# Mutations in a nanobody against a DUF306 domain-containing protein

The target is a DUF306 domain-containing protein from Paracoccaceae.

Target sequence: MKRPLLACLILLAACQSDGPTLAQEWVLQAKGARPVTLDLREPGRAAGQAPCNRWFATVEGTLPAFRLSGIGATRMACPDLAAETAFLATLSRVTRAQVQEGMLVLEGPGGEMLQFLPKTP

Starting nanobody, numbered sequentially rather than by an antibody scheme: QVQLVESGGGSVQAGGSLRLSCAASGSISSIKAMAWFRQAPGKGREGVAVIQIAIKYADAVKGRFTISQDNAKNTLYLQMNSLKPEDTAMYYCAASKDPSLIDFGELRRKIDYWGQGTQVTVSS

This is the structural model for those sequences.
């Protein structure tokens, strides 16, 4: 009685959040000499390479709601620190995420976006 | 020292699509942001889309236009879908050495290099 009904439903109902494509490593489409990356393979966690430093955060929300909290980074100086500051600041403002035609888009309330392509198959 | 050459402009009916390209050459390592601006007759040059570490679109084109780039080819693109007569304008590729991205007004003042422009005409 209880068992069957519970099963079929909830899990399947997550069809629009059927995001096996979300849980992968992503590369930012941006101007810059070094790749900027976002690794979402571990549920609830985000990490990657920023312009200068490795970065990490906690992921909150259920798509399309998406927020990063506890954003931290290592503290290495490099020529691209201004771009890194902009990247981390943008990450802190992200409120939405979606996967669209194989591309991950993170969006903030000011209309700025971070667009990512899969790192590789 | 940086040259920007646009292509892909033309005439299209409303609802149509065009893809603009901008080839960058020269001392491009100094470029920190690239953008598309447009100027309609009798108007000032206004921002359309910018890519740096983040991407931003003007409200009038969001959801219809997509900026992208191919770093291997040093080429910036603007995919324009669902075109409207009000999108008719000369479109300019632009590049800035300044990594700051605040708004299109400030960005315009910080553009170091402009392309020659490519005409986009959208008929009803």
């Amino acid at each position: 009685m209880k068992r069957p009904l519970l099963a079929c439903l909830i899990l399947l109902a997550a069809c629009q959040s059927d995001g096996p494509t979300l849980a992968q490593e992503w590369v930012l489409q941006a101007k810059g000499a070094r790749p900027v990356t976002l690794d979402l393979r571990e549920p609830g966690r985000a990490a990657g390479q920023a312009p200068c430093n490795r970065w990490f955060a906690t992921v909150e929300g259920t798509l399309p709601a998406f927020r990063l909290s506890g954003i931290g980074a290592t503290r290495m100086a490099c020529p691209d620190l201004a771009a890194e500051t902009a990247f981390l600041a943008t990450l802190s403002r992200v409120t939405r995420a979606q996967v669209q035609e194989g591309m991950l888009v993170l969006e903030g309330p000011g209309g700025e976006m971070l667009q990512f392509l899969p790192k590789t198959p | 020292q940086v040259q920007l050459v646009e292509s892909g402009g033309g005439s299209v009916q409303a609802g149509g699509s065009l893809r603009l390209s901008c080839a960058a050459s020269g001392s491009i390592s100094s470029i920190k942001a690239m953008a598309w601006f447009r100027q309609a007759p009798g108007k000032g040059r206004e921002g359309v889309a910018v890519i740096q570490i983040a991407i931003k679109y003007a409200d009038a084109v969001k959801g219809r236009f997509t900026i992208s780039q191919d770093n291997a080819k040093n080429t910036l693109y603007l995919q324009m879908n669902s075109l409207k007569p009000e999108d008719t304008a000369m479109y300019y590729c632009a590049a800035s050495k300044d990594p700051s991205l605040i708004d299109f007004g400030e960005l315009r003042r910080k553009i170091d290099y402009w392309g020659q422009g490519t005409q986009v005409t959208v008929s009803s």

All structures and shifts in binding described here are computed predictions, and none has been checked by measurement.

## Design 1: I to F at position 51

Phenylalanine at this CDR2 position is predicted to boost binding. Binder I51 only grazes target Q29, whereas F51 lies against target loop residues Q29, A30 and K31. The larger, flat ring probably covers surface that isoleucine leaves exposed in this pose. This design becomes the parent.

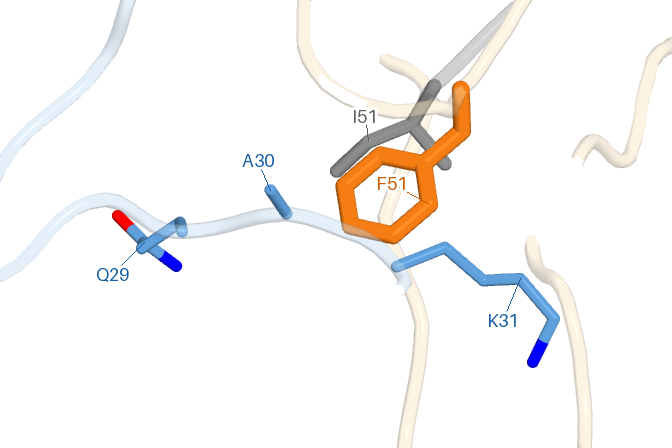
I to F at position 51, with the old side chain gray, the new one orange and target Q29, A30 and K31 blue. The close-ups each come from a single predicted structure, whose polar contacts are dashed; the text counts only contacts that most of the models share.

## Design 2: I to V at position 55

Valine here leaves predicted binding essentially unchanged. Both residues form a backbone hydrogen bond with target M113 and rest against target Q115. Valine adds packing with target M113, while binder P99 loses contact with target A83. Either β-branched side chain seems suited to pairing with this target strand. The parent keeps I55.

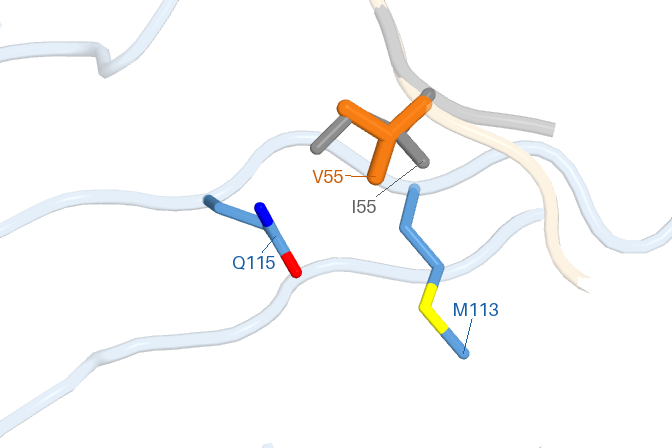
I to V at position 55, beside target M113 and Q115.

## Design 3: I to A at position 31, Q to E at 52, I to V at 53

This design ranks lower than the parent and is set aside. Binder position 31 still only brushes target K31, and position 52 keeps its backbone bond to that residue. V53 retains target A86 and F87 but no longer reaches target L28, and binder P99 leaves target A82 and A83. Reduced hydrophobic packing is a plausible cause, although no mutation is isolated.

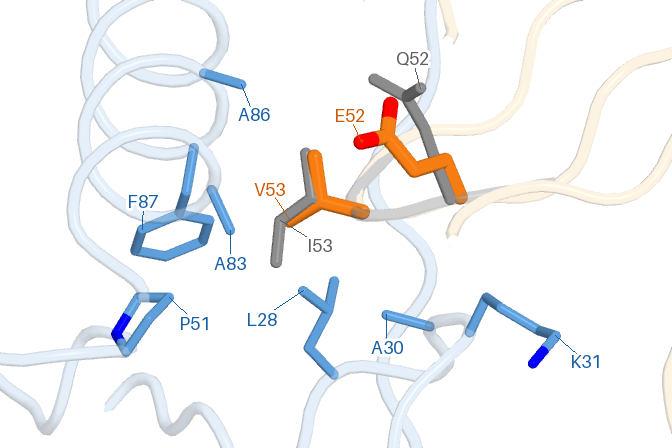
I to V at position 53 and Q to E at 52, near target L28, K31, A86 and F87.

## Design 4: Q to V at position 52, I to P at 55, I to K at 102

Together these mutations are predicted to destabilize the complex severely, and the parent stands. No reliable binding geometry emerges. In the parent, Q52 and I55 pair their backbones with target K31 and M113, while I102 has no consistent contact. Proline lacks an amide hydrogen and may disrupt the strand pairing, though the other mutations could contribute.

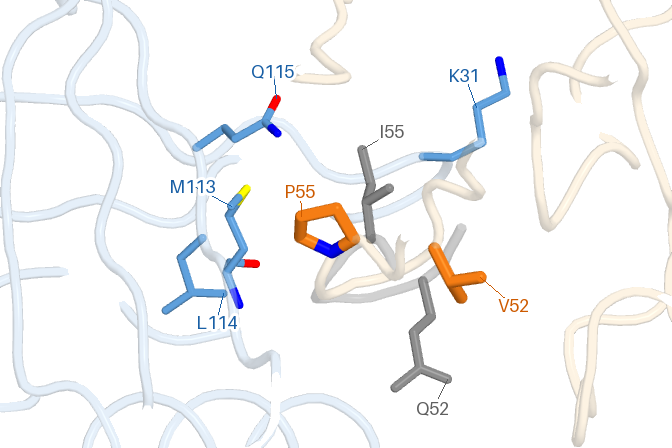
I to P at position 55 and Q to V at 52, with target K31, M113 and Q115.

## Design 5: F to Y at position 51, P to T at 99, I to H at 102

The design ranks about level with the parent, which is retained. Binder Y51 preserves the ring's packing and adds a hydrogen bond to the backbone of target A30, and binder K56 gains one to target G110. T99 gives up proline's contacts with target A82 and A83, and H102 just reaches target R93. The gains and losses may cancel.

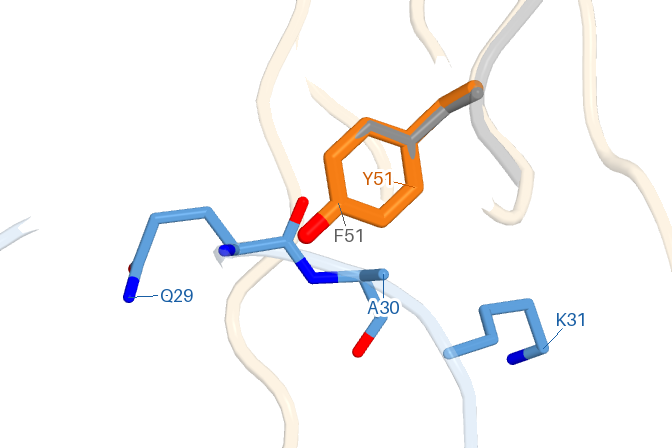
F to Y at position 51, beside target Q29, A30 and K31.

## Design 6: F to L at position 51, Q to L at 52, K to H at 56

This combination is predicted to diminish binding and is not kept. Binder L51 meets the same target residues as phenylalanine, L52 keeps the backbone bond, and H56 settles against target E112, which lysine only skims. Binder Y57, I67 and Q69 gain hydrogen bonds, while P99 loses target A82 and A83. These mixed changes do not clearly explain the decline.

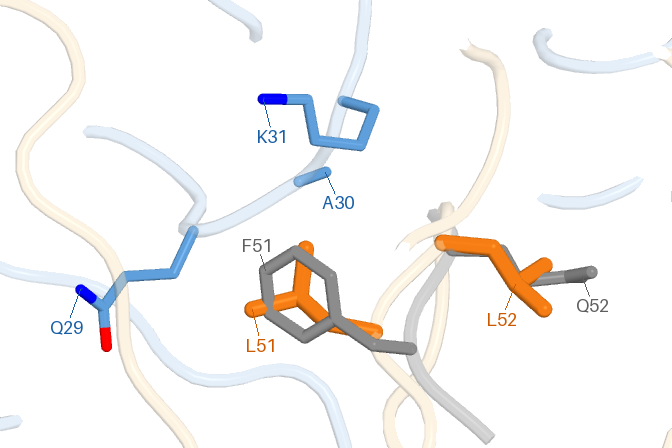
F to L at position 51 and Q to L at 52, with target Q29, A30 and K31.

## Design 7: F to I at position 51, I to V at 55, E to R at 106

These mutations are predicted to stabilize the complex, and all three pass into the new parent. The restored I51 packs only against target A30, V55 adds packing with target M113, and binder P99 leaves the target helix. Hydrogen bonds appear from binder Y57 and the I67 backbone to target Q115, and from binder N71 to the backbone of target A30, suggesting a closer fit along the framework. Neither residue at position 106 contacts the target consistently, so any effect of the charge reversal is presumably indirect.

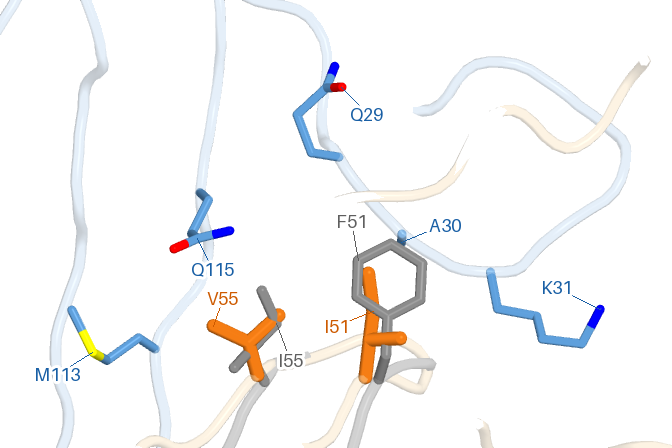
I to V at position 55 and F to I at 51, near target A30, M113 and Q115.

## Design 8: V to P at position 55, K to R at 56, I to Y at 102

The result ranks far lower, so the parent is unchanged. The nanobody cannot be placed with confidence. In the parent, K56 and I102 touch the target only lightly, whereas V55 bonds to the backbone of target M113. Proline at 55 is again the likeliest cause, though it is not tested alone.

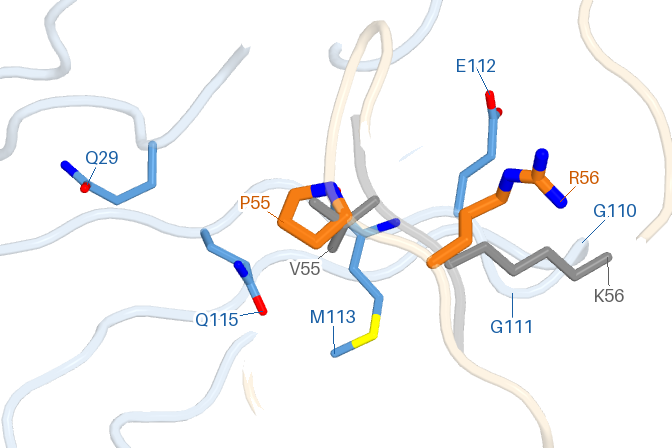
V to P at position 55 and K to R at 56, laid onto the parent's pose near target G110, M113 and Q115.

## Design 9: K to N at position 32, Q to E at 52, V to I at 55

Predicted binding diminishes with this set, which is dropped. Binder position 32 stays at the fringe of target K31, and both backbone bonds persist. I55 loses valine's packing with target M113, while binder Q69 gains a hydrogen bond to target A30. Since isoleucine and valine perform alike in design 2, the lost packing is an uncertain explanation.

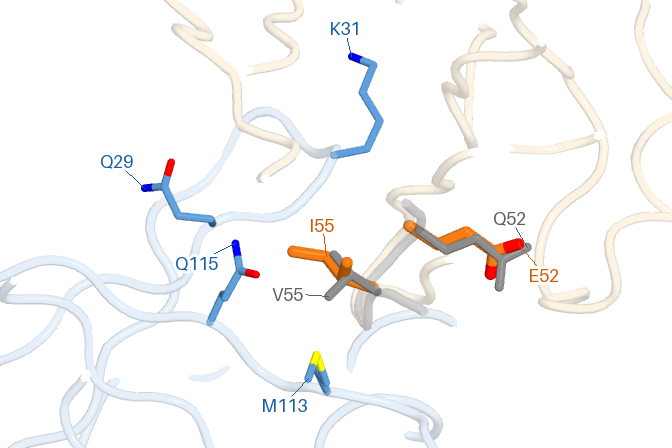
V to I at position 55 and Q to E at 52, with target K31, M113 and Q115.

## Design 10: Q to N at position 52

Asparagine ranks lower than glutamine, and the parent keeps Q52. The backbone bond to target K31 gives way to glancing contacts with target Q29, A30 and K31, and binder I67 loses its bond to target Q115. Asparagine is one methylene shorter and has different backbone preferences, which may pull this segment out of alignment.

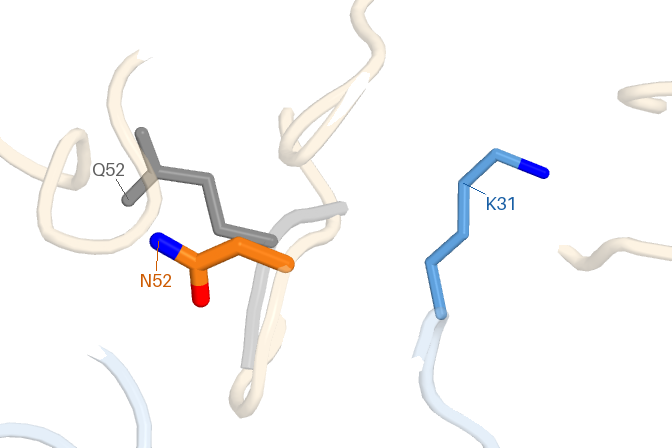
Q to N at position 52, beside target K31.

## Design 11: I to S at position 28, K to P at 32, Q to E at 52

This set is predicted to boost binding, and the design becomes the parent. Binder S28 comes into faint contact with target K31, P32 remains as marginal as lysine, and E52 keeps the backbone bond. Binder K56 gains a hydrogen bond to the backbone of target G110. Proline may stiffen CDR1, and a more negative surface may suit target K31. However, design 9 makes the same charge changes and ranks lower, so charge alone seems insufficient.

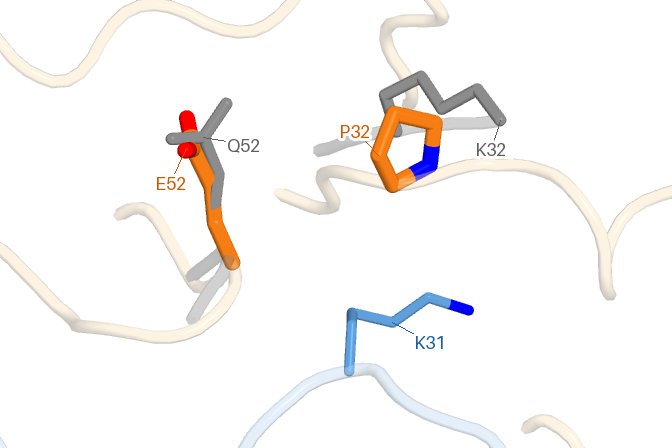
Q to E at position 52 and K to P at 32, beside target K31.

## Design 12: P to K at position 32, I to V at 53, V to I at 55

A large destabilization of the complex is predicted, and the parent stays. Binder K32, like proline, hardly meets target K31. V53 loses target L28 and A86, keeping only F87, while I55 loses packing with target M113 and binder K56 its bond to target G110. As in design 3, valine appears too short for the hydrophobic patch, although its share of the decline is unknown.

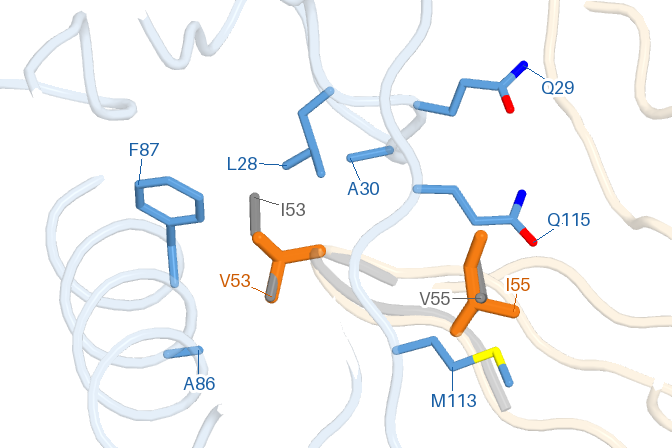
I to V at position 53 and V to I at 55, near target L28, A86, F87 and M113.

## Design 13: I to L at position 51

Leucine here is predicted to diminish binding and is not adopted. Both isomers rest on target A30, but the framework contacts shift. Binder N71 loses its bonds to the backbone of target A30 and G32, and binder Q69 trades packing against target K31 for hydrogen bonds to target A30 and K31. The altered branching may change how this target loop sits against the framework.

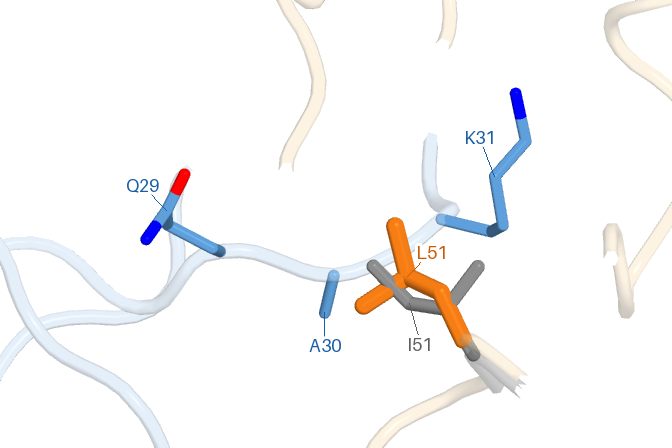
I to L at position 51, with target Q29, A30 and K31.

## Design 14: I to H at position 31, P to Y at 32, Y to R at 57

This design ranks much lower and is discarded. Binder H31 engages target K31, G32 and D80, where isoleucine only grazes K31, and binder N74 also bonds to target K31. Y32 has no lasting contact, and R57 keeps target M113 but loses tyrosine's packing and hydrogen bond with target Q115. Binder I51 loses target A30, E52 loses its backbone bond, and I53 shifts from target A86 to A83. The new peripheral contacts seem to come at the expense of CDR2.

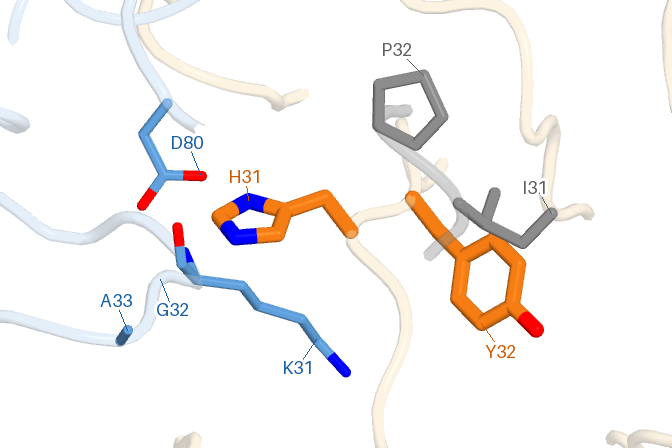
I to H at position 31 and P to Y at 32, near target K31, G32 and D80.

## Design 15: I to L at position 53

With leucine at 53 the complex is predicted to be less stable, so the parent keeps isoleucine. Binder L53 still meets target L28 and F87 but exchanges target A86 for A83. Because the two side chains match in size and are similarly hydrophobic, this patch appears sensitive to shape.

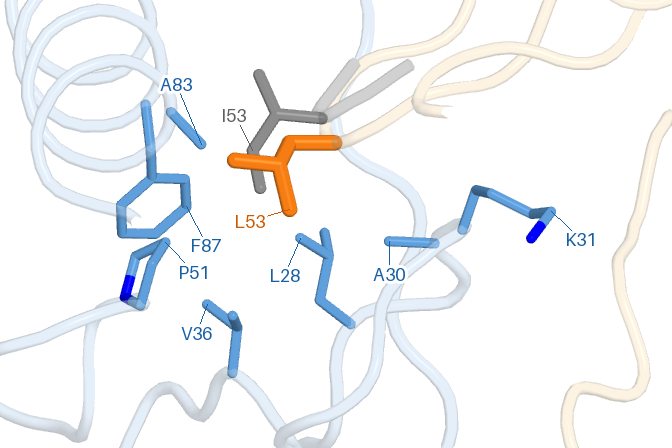
I to L at position 53, among target L28, A83 and F87.

## Design 16: P to A at position 32, I to P at 53, A to S at 54

These mutations are predicted to diminish binding sharply, and none is kept. The bound arrangement is too uncertain to assign contacts. In the parent, P32 and A54 make only slight contact, while I53 nestles against target L28, A86 and F87. Proline could both remove that packing and distort the CDR2 backbone, but its effect is not separated from the others.

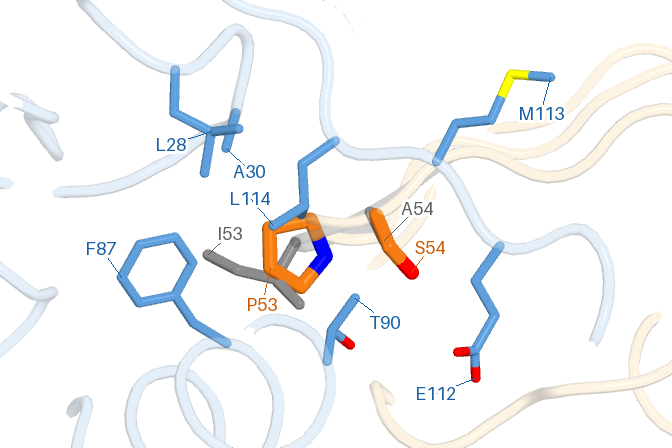
I to P at position 53 and A to S at 54, near target L28, F87, T90 and M113.

## Design 17: E to K at position 52, V to L at 55, Y to R at 57

The design ranks far below the parent, which remains in place. No dependable model of the complex results. In the parent, E52 bonds to target K31, and V55 and Y57 cover target M113 and Q115. Repulsion between binder K52 and target K31, loss of β-branching at 55 and loss of the ring at 57 are all possible causes.

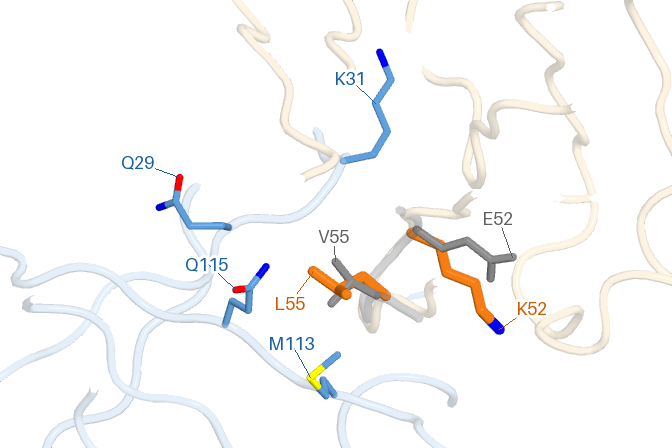
V to L at position 55 and E to K at 52, with target K31, M113 and Q115.

## The final design

Design 11 is the best overall. It ranks far higher than the starting nanobody and has a confidently predicted interface. It carries I to S at position 28, K to P at 32, Q to E at 52, I to V at 55 and E to R at 106.

Final sequence: QVQLVESGGGSVQAGGSLRLSCAASGSSSSIPAMAWFRQAPGKGREGVAVIEIAVKYADAVKGRFTISQDNAKNTLYLQMNSLKPEDTAMYYCAASKDPSLIDFGRLRRKIDYWGQGTQVTVSS

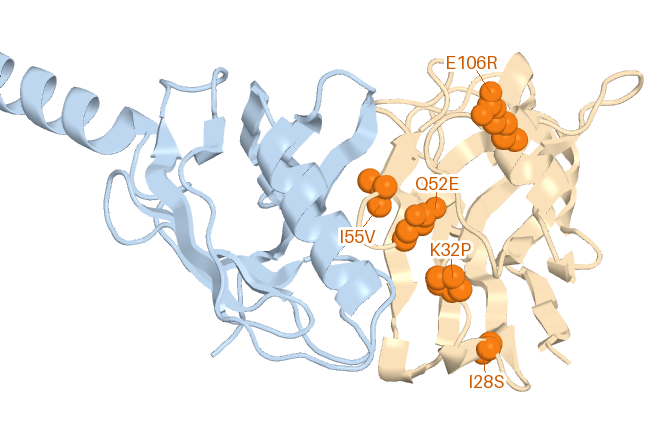
The final complex, with the target pale blue, the binder pale orange and side chains that differ from the start as orange spheres.

## What this target wants from a binder

The predictions favor an interface built on CDR2, with binder positions 52 and 55 bonded backbone to backbone with target K31 and M113. Glutamine or glutamate suits 52, and valine or isoleucine suits 55. Between them, isoleucine at 53 is the best fit tried for target L28, A86 and F87. Position 51 accepts isoleucine or an aromatic ring, depending on the surrounding sequence, and tyrosine at 57 supplies both packing and a hydrogen bond at target Q115.

The modelled framework extends this surface: binder K62 forms a salt bridge with target E107, binder I67 bonds to target Q115, and binder N71 bonds to target A30 and G32.

The predictions disfavor leucine at 51 or 53 and asparagine at 52, each tested alone. Proline at 53 or 55, valine at 53 and arginine at 57 also look worth avoiding, although they occur only alongside other mutations. Overall, the predictions favor preserving the CDR2 backbone pairing and hydrophobic fit over adding contacts at the rim.